# A nanobody against the helical face of an mpaB-family oxygenase

An arginine stood out at this site, offering its charge, its long side chain and hydrogen bonds to a single nanobody loop. It belonged to the target, a bacterial ER-bound oxygenase mpaB/mpaB'/Rubber oxygenase catalytic domain-containing protein. All structures and binding effects here were computed rather than measured, and may be mistaken.

Target sequence: MDYFVAKDSVVRAIWGKADTVLFIFAGAAAEFAVNKAVDWLYFTGRLPADPLGRLFSTVEYARRIVFANRQGAEQAIDTIAAIHSAVEAKRGQAIPAWAYRDVLYMLIDYSIRAFELLERQLTEPEKAEVFDVFCRVGQRMGIPELPATYAAWLPDRQLHLQQDLLHSTFTTDLYRQYRKHLGPLRYRLLLQGQRLVVPAVVRQQLRLGQHSWLRAVVPLYRYSQHAALFRWLKTSLLPPTYRAQIAALDMAPAATLPQAA

Starting nanobody: QLQLVESGGGLVQAGGSMRLSCAASGFSLDGETGWHRQAPGKQRELVAKIKGGIPYYDDSVKGRFTISRDNTKNTVYLQMNSLKVEDTAVYYCAAHYELPIADITYWGQGTQVTVSS

Folding the sequences together gives this model.
């Protein structure tokens, strides 16, 4: 079977664990809230009604790209590109290239950050593999000016973090929506997770604080991640409306994804 | 780009059953997808939707209608049982897509469902 992401790629290990995907999600939610391009979300005159569902939709596309056969993965990439083109046509202007790059860069960076937080350190070739996979996604989407290598990407990522962030009224509103949909206890847990995974500049912009009590839990998590009690506790902390979606993240993806004819 | 094509509508007697289909072409039905209806002189209203694999139904159809999605055929279905005259409307397929910087809704052209007494 021909795959977009090789079966032995570390990217499959990263995106095959629900906890890692949830931390990727938590980090992206934080950075997106302070990204200058967030106004494109508000372009239609509507506040996001379900920001967690929106972020989960993005994760679902990424998992299809990672786990489906080549045709299914390419179809998912082309769908993402088509949706963006339709929004650009409706607004009458193009989404800036730097905004496309920032979203792609979040997937790269938080894949690495979340996996290293929860599992182990990645080797330099493994980090290059993460970059290469998502860079191929960006290339198919027609995103211009992508770095050629992981090494070249590192300073470009830092430049984007310095230039593209702004705490705004959209930031405040998105965090209000996060709290509304999660409730106060789950919202506090989200903030704790975000503190662990986001870059310092994002943490500072959001005023998340420097310390997370979850940091003390990480070594225990690594030790006990196979324990049924730990999985039960995680399921109990989730909003009921998302439990089925999150459980699906741990399922064998090849059995649930379309196959090429 | 995305085109949604409804089929399966028509005339049916009250108490009968009908299945509507909505096939997508151009790209995948991965977002929030569902069915809305518009009766003569009324505003379009949500009938059923799937979001994140979880179905939702309007109270007026709960227990009688079932929504499902077949990702391999890129198609969403509405099975309508125990039809009532009040279910007479034009039924529209809708797909809503939510990405970090993009939010859009696609609509089908609609299919007429007429329930006769």
């Amino acid at each position: 079977m021909d795959y977009f992401v090789a079966k032995d790629s570390v990217v499959r290990a990263i995106w095959g664990k629900a906890d890692t995907v949830l931390f990727i999600f938590a980090g992206a939610a934080a950075e997106f809230a302070v990204n200058k391009a967030v106004d494109w979300l508000y372009f239609t005159g509507r506040l996001p009604a379900d920001p967690l569902g929106r972020l989960f939709s993005t994760v679902e596309y990424a998992r299809r790209i990672v786990f489906a056969n080549r045709q299914g993965a390419e179809q998912a990439i082309d769908t993402i590109a088509a949706i963006h083109s339709a929004v650009e046509a409706k607004r009458g202007q193009a989404i800036p290239a730097w905004a496309y790059r920032d979203v792609l860069y979040m997937l790269i960076d938080y894949s690495i950050r979340a996996f290293e937080l929860l599992e182990r350190q990645l080797t330099e070739p493994e980090k290059a593999e993460v970059f290469d996979v998502f860079c191929r996604v960006g290339q198919r989407m027609g995103i211009p000016e992508l770095p050629a290598t992981y090494a070249a990407w590192l300073p470009d990522r830092q430049l984007h973090l310095q230039q593209d962030l702004l705490h705004s009224t959209f930031t405040t509103d998105l965090y209000r929506q996060y709290r509304k949909h999660l409730g106060p206890l789950r919202y506090r847990l989200l903030l704790q997770g975000q503190r662990l995974v986001v870059p310092a500049v994002v943490r500072q912009q959001l005023r998340l604080g420097q310390h997370s009590w979850l940091r003390a839990v990480v070594p225990l998590y690594r030790y006990s991640q196979h324990a049924a009690l730990f999985r039960w506790l995680k399921t109990s902390l989730l909003p009921p409306t998302y439990r089925a979606q999150i459980a699906a993240l741990d399922m064998a993806p090849a059995a649930t994804l379309p196959q090429a004819a | 780009q995305l085109q949604l094509v409804e089929s399966g509508g028509g005339l049916v007697q009250a108490g009968g059953s009908m299945r509507l289909s909505c096939a997508a072409s151009g790209f995948s039905l991965d977002g929030e997808t569902g069915w809305h209806r518009q009766a003569p002189g009324k505003q379009r209203e949500l009938v059923a939707k799937i979001k994140g694999g979880i179905p939702y139904y309007d109270d007026s159809v709960k227990g009688r209608f079932t929504i499902s999605r077949d990702n391999t055929k890129n198609t969403v279905y509405l099975q309508m049982n125990s039809l009532k005259v009040e279910d007479t409307a034009v039924y529209y397929c809708a797909a809503h897509y939510e990405l970090p910087i993009a939010d859009i809704t696609y609509w089908g052209q609609g299919t007429q469902v007429t329930v006769s007494s």

Residues are numbered sequentially along each chain, without an antibody numbering scheme.

That arginine, Arg54, formed a salt bridge with Asp103 in the binder's CDR3 and hydrogen bonds with the backbone of Leu99 and Ala102. The same loop lay against a largely nonpolar target surface including Ile80, Ile83, His84 and Ile95. From CDR1 and CDR2, binder Asp30 and Lys51 paired with target Arg64 and Asp50, respectively.

## The aromatic residues beside target Ile83

Upon F27H/Y97V, the complex was predicted to form far less readily than with the starting design. Binder Phe27 had rested on target Thr79, Ala82 and Ile83, and binder Tyr97 also met Ile83. The variant could not be placed reliably, perhaps because a polar histidine and a short valine covered this helix poorly.

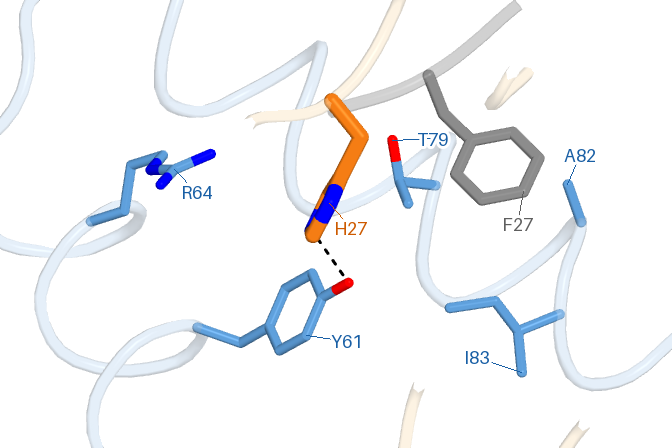
F27H near target Thr79, Ala82 and Ile83, with the old side chain gray, the new one orange and target residues blue. These views use one predicted model apiece and draw its polar contacts as dashes; the text follows the consensus of the predictions, so the two can differ.

## CDR3 and its flanking loops

The P100A/I101L variant looked, in prediction, like neither a better nor a worse binder than the start. Binder Pro100 had leaned on target Thr58 and Val103, whereas alanine made a backbone hydrogen bond to Thr58. Binder Ile101 had touched target Phe32, His84 and Ile95; leucine reached Ile95, Ala99 and Val103, its backbone bonding to His84. Gains and losses may have cancelled, and the design was not kept.

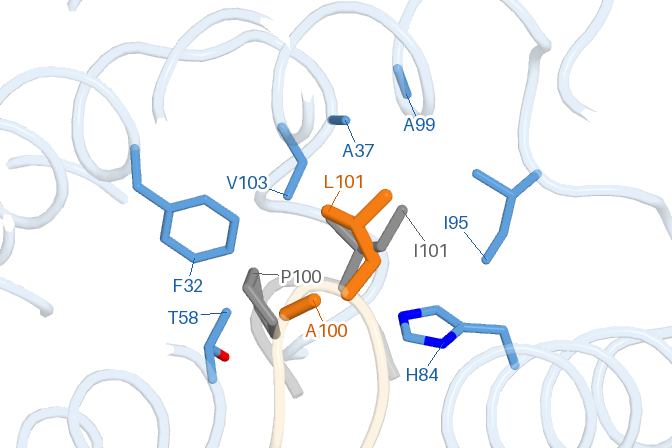
P100A/I101L beside target Thr58, His84, Ile95 and Val103.

Predicted binding after S28T/G52S/L99Y was far worse than that of the start. Binder Ser28 and Gly52 had only grazed the target, but Leu99 had nestled among target Tyr61, Ile80, Ile83 and His84. No dependable arrangement emerged to show which swap was responsible.

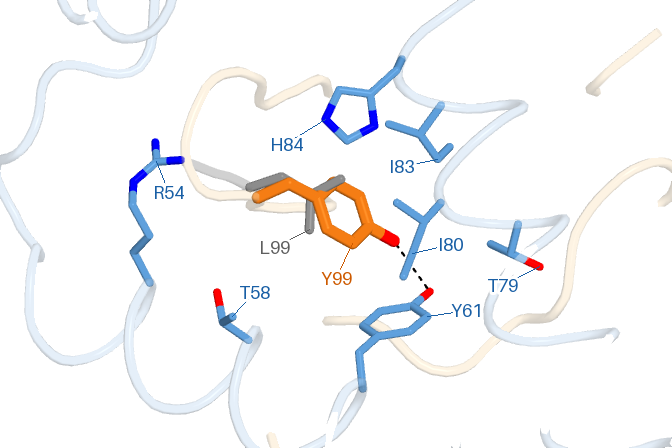
L99Y among target Tyr61, Ile80, Ile83 and His84.

The binder was next modified through S28T/L99Y/D103E, and its computed affinity fell far below that of the start. Glutamate preserved the charge that binder Asp103 had presented to target Arg54, but held it one carbon farther out. The modelled complex was too uncertain to tell whether the salt bridge survived.

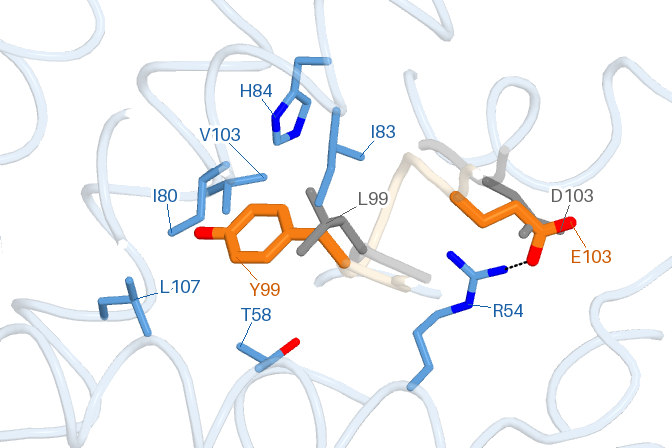
L99Y/D103E near target Arg54, Ile80 and His84.

The S28N/I101V/I104V variant lost much of the starting design's predicted affinity and had no clear placement. Valine shortened both binder Ile101, which had reached target Phe32, His84 and Ile95, and binder Ile104, which had met target Ala86. Looser nonpolar packing was a plausible cause, though the asparagine could also have contributed.

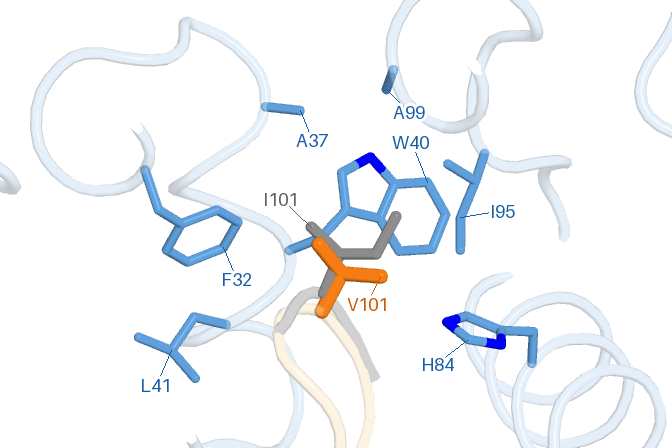
I101V facing target Phe32, His84 and Ile95.

F27L/Y97D/I104P, compared with the start, was predicted to reduce affinity sharply. The swaps removed both binder rings from target Ile83, brought a charge near that nonpolar residue, and put a backbone-restricting proline opposite target Ala86. Any of these might explain why no convincing complex was found.

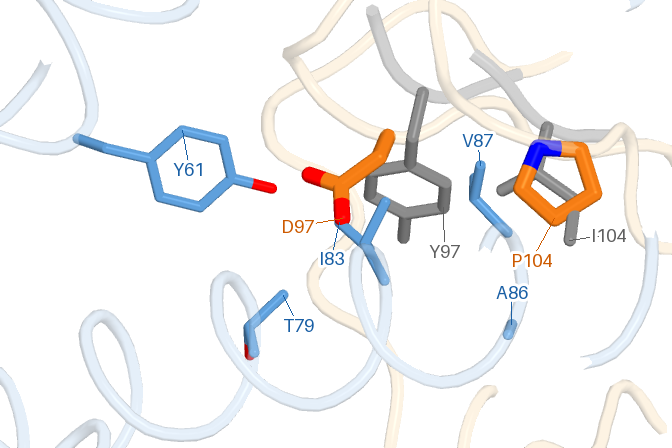
Y97D/I104P laid onto the earlier design's pose, near target Ile83, Ala86 and Val87.

Upon G52L/L99A/A102Y, the complex was expected to form far less readily than with the start, and its geometry was unresolved. Alanine removed most of the binder side chain that had met target Tyr61 and Ile80. Tyrosine, conversely, may have overfilled the space that binder Ala102 had occupied against target His84 and Val87.

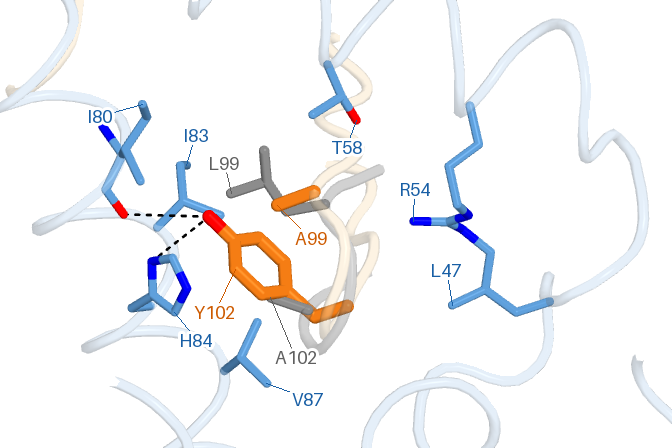
L99A/A102Y beside target Arg54, Ile80, His84 and Val87.

The F27I/L99Y/I104F variant looked like a far worse binder than the start in the calculations. It removed a ring beside target Thr79 while adding rings near target Ile80 and Ala86. This redistribution of bulk may have spoiled the fit along the helix, although no trustworthy structure was available to confirm it.

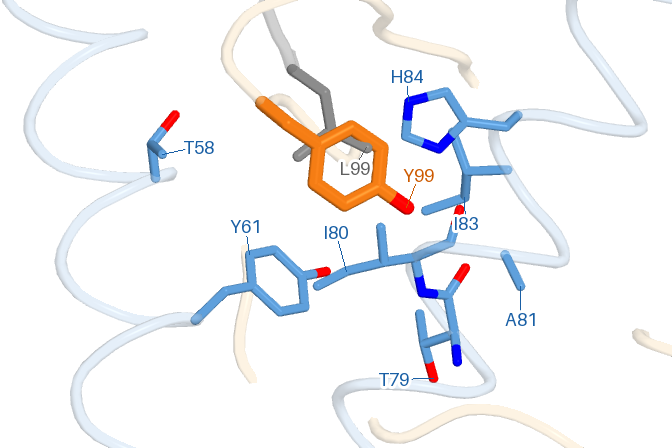
L99Y with target Tyr61, Thr79, Ile80 and Ile83.

Computed binding after F27K/S28Q/I104V was far worse than that of the start, with the binder's position left uncertain. Lysine put a charge where binder Phe27 had covered target Ala82 and Ile83, and valine offered target Ala86 less surface. Both swaps plausibly suited this nonpolar stretch poorly.

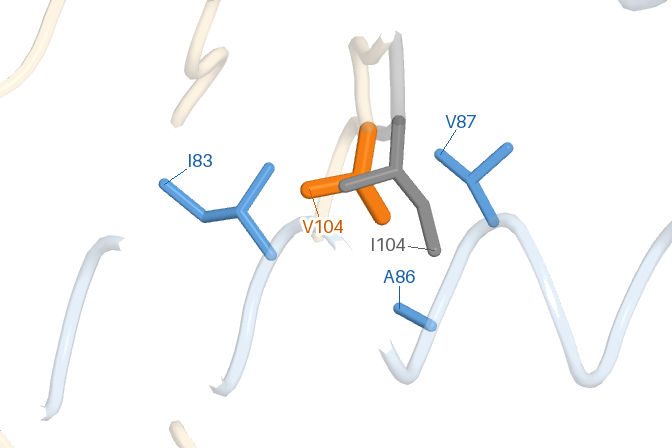
I104V opposite target Ile83, Ala86 and Val87.

With K51Y/Y97F/L99Y, modelled affinity dropped far below the starting level. Tyrosine could not reproduce the salt bridge from binder Lys51 to target Asp50, while phenylalanine kept the ring near target Ile83 but lacked the hydroxyl. Without a credible complex, these effects could not be separated from that of L99Y.

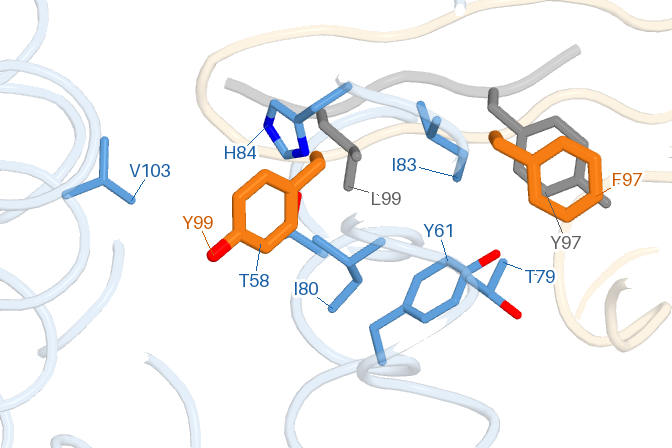
Y97F/L99Y near target Tyr61, Thr79, Ile83 and His84.

The I101N/D103E variant lost predicted affinity relative to the start and could not be positioned with confidence. Asparagine brought an amide toward target Phe32 and Ile95, where it would probably shed water with little compensation. The longer acid may also have disturbed the pairing with target Arg54.

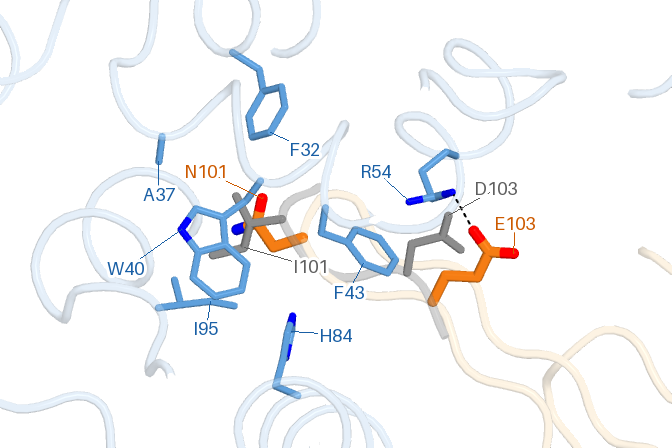
I101N/D103E with target Phe32, Arg54, His84 and Ile95.

S28T/L99Y/I101L, compared with the start, was predicted to enhance affinity greatly, and it became the best design so far. Binder Thr28 made a backbone hydrogen bond to target Thr79, which serine had only brushed, and binder Tyr99 kept all of leucine's partners. Binder Leu101 gave up target His84, retained Phe32 and Ile95, and added Ala99, Tyr100 and Val103. Elsewhere, binder Leu2, Gly52 and Ile54 engaged target Ala82, Glu60 and Ala244, respectively, while some earlier contacts lapsed.

S28T/L99Y had fared badly alongside G52S or D103E, and I101L had been neutral alongside P100A. The benefit therefore seemed to depend on the combination, perhaps because leucine's different branching let the loop settle with tyrosine in place.

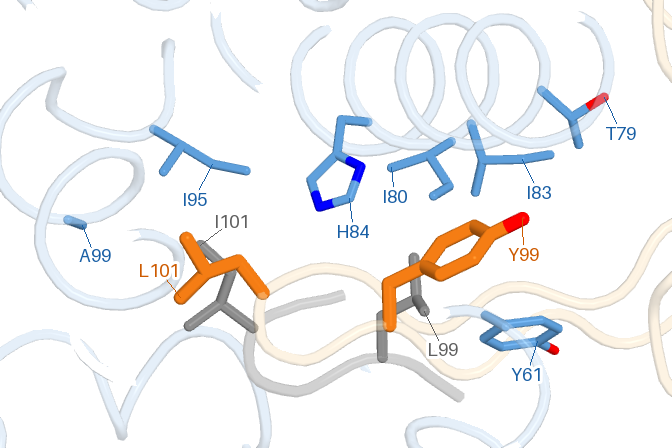
L99Y/I101L among target Tyr61, Ile80, His84, Ile95 and Ala99.

## The polar edge from target Arg54 to Arg64

Upon D30I/Y97N, the complex was predicted to form less readily than with the best design so far. Binder Ile30 touched target Glu60, Tyr61 and Ala76 but forfeited aspartate's salt bridge to Arg64. Binder Asn97 hydrogen-bonded to target Tyr61 and still met Ile83, but lost the ring's packing against Tyr61 and Thr79. The new contacts apparently did not repay the losses, and binder Arg69 also came close to the like-charged target Arg64.

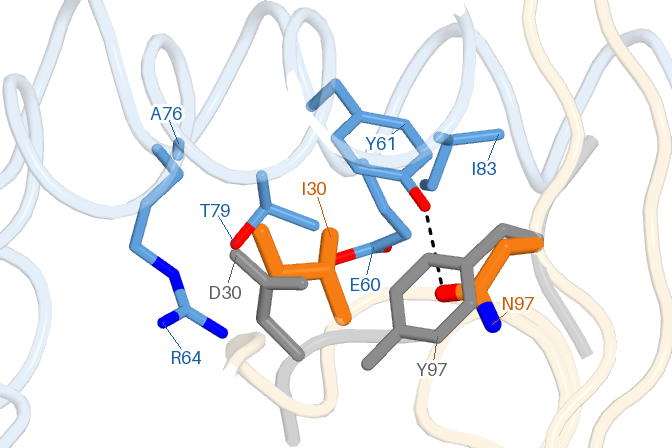
D30I/Y97N near target Glu60, Tyr61, Arg64 and Ile83.

The E98Q/Y99L/D103K variant looked like a worse binder, by computation, than the best design so far. Leucine at binder position 99 kept the same partners as tyrosine. Binder Gln98, however, lost glutamate's hydrogen bond to target Ser57, and binder Lys103 set a positive charge against target Arg54 in place of a salt bridge. Removing the acids seemed the likelier cause, though no swap was tested alone.

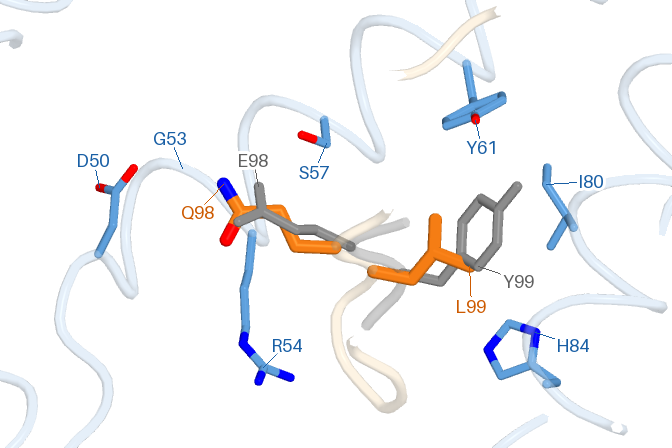
E98Q/Y99L beside target Arg54, Ser57, Tyr61 and Ile80.

## CDR2 and the helix from target Thr79 to Val87

Predicted binding after G52S/I104L was better than that of the best design so far, and both swaps were carried forward. Binder Gly52 had bonded to target Glu60 through its backbone, whereas serine, with its small hydroxyl side chain, hydrogen-bonded to both Glu60 and Gln245. Binder Leu104 lay against target Ile83 and Val87, as isoleucine by then did. The added polar contact offered the more visible explanation, but a better-fitting leucine could not be excluded.

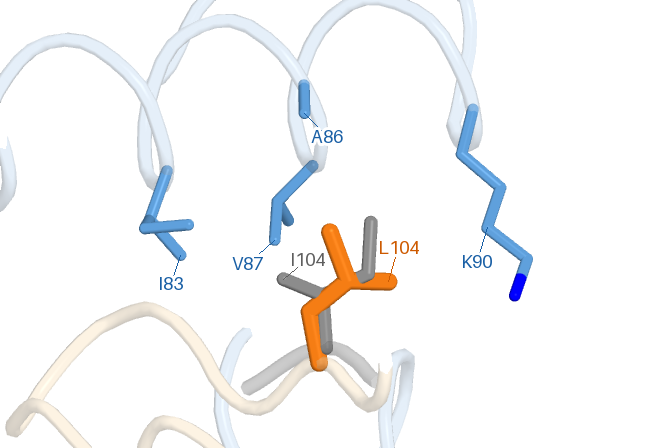
I104L alongside target Ile83, Ala86, Val87 and Lys90.

When this new best design was modified through T28N/A102F, its expected affinity fell steeply and no reliable complex remained. Binder Thr28 had hydrogen-bonded to target Thr79 through both backbone and side chain, and binder Ala102 had sat against target His84 and Val87. As with the earlier tyrosine at 102, a ring may have been too large, though losing threonine could also have mattered.

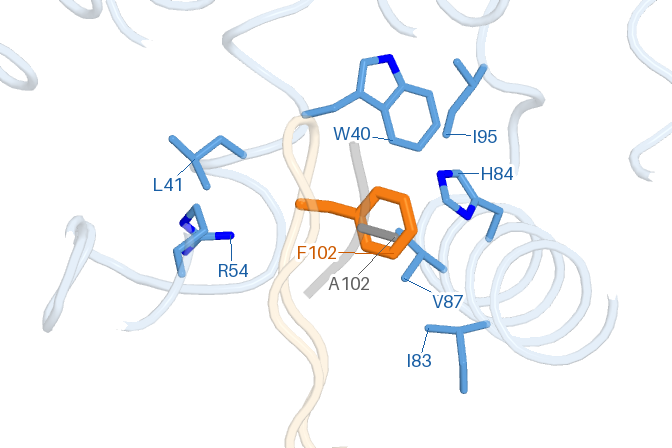
A102F near target Trp40, Arg54, His84 and Val87.

The F27M/Y97L variant lost a great deal of predicted affinity against the best design so far, and its placement was doubtful. Binder Tyr97 had covered target Thr79 and Ile83, a surface that leucine may have matched less well. Binder Phe27 by then only skimmed target Thr79, so its contacts gave little reason for a loss.

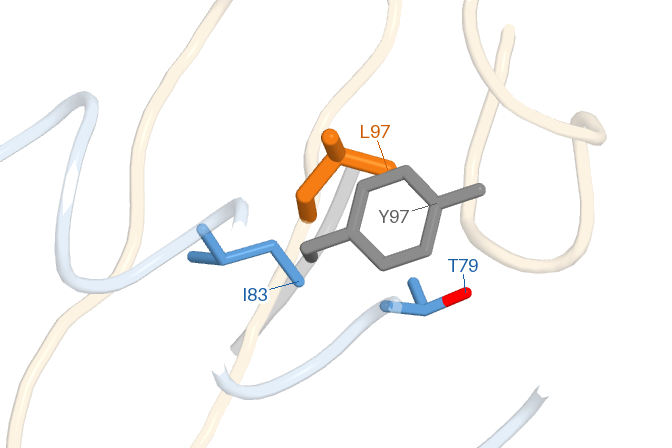
Y97L beside target Thr79 and Ile83.

## The interface as a whole

The best design overall carried S28T/G52S/L99Y/I101L/I104L. It was predicted to bind far better than the start, with moderate confidence in the modelled interface.

Final nanobody: QLQLVESGGGLVQAGGSMRLSCAASGFTLDGETGWHRQAPGKQRELVAKIKSGIPYYDDSVKGRFTISRDNTKNTVYLQMNSLKVEDTAVYYCAAHYEYPLADLTYWGQGTQVTVSS

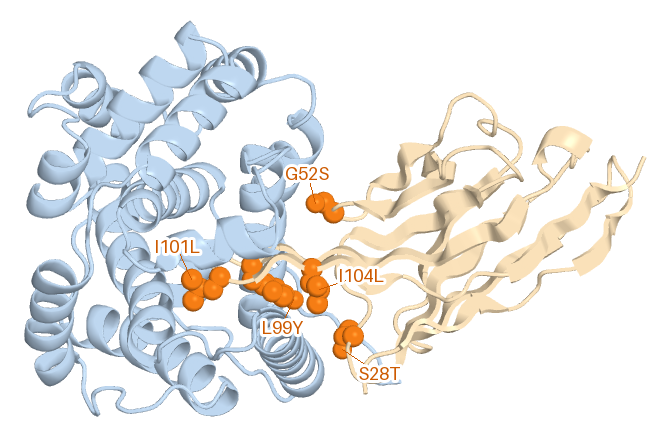
The final complex, with the target pale blue, the binder pale orange and side chains that differ from the start as orange spheres.

The predictions favored a largely nonpolar CDR3 core. Binder Tyr99 lay among target Tyr61, Ile80, Ile83 and His84, binder Leu101 reached target Phe32, Ile95 and Val103, and binder Leu104 covered target Ile83 and Val87. Tyr99 prospered only in company with Leu101 and Thr28. The favored designs also kept a small alanine at binder position 102 and the original aromatic rings at 27 and 97.

Around that core, the predictions favored complementary polar groups: binder Glu98 and Asp103 by target Arg54, binder Asp30 by target Arg64, and binder Lys51 by target Asp50. Small hydroxyl side chains at binder positions 28 and 52 added hydrogen bonds.

Because swaps always came in groups, the cautions remained inferences. The predictions argued against replacing the salt-bridging residues, shrinking the side chains at binder positions 99, 101 or 104, putting polar or charged replacements at 27, 97 or 101, and crowding position 102 with a ring.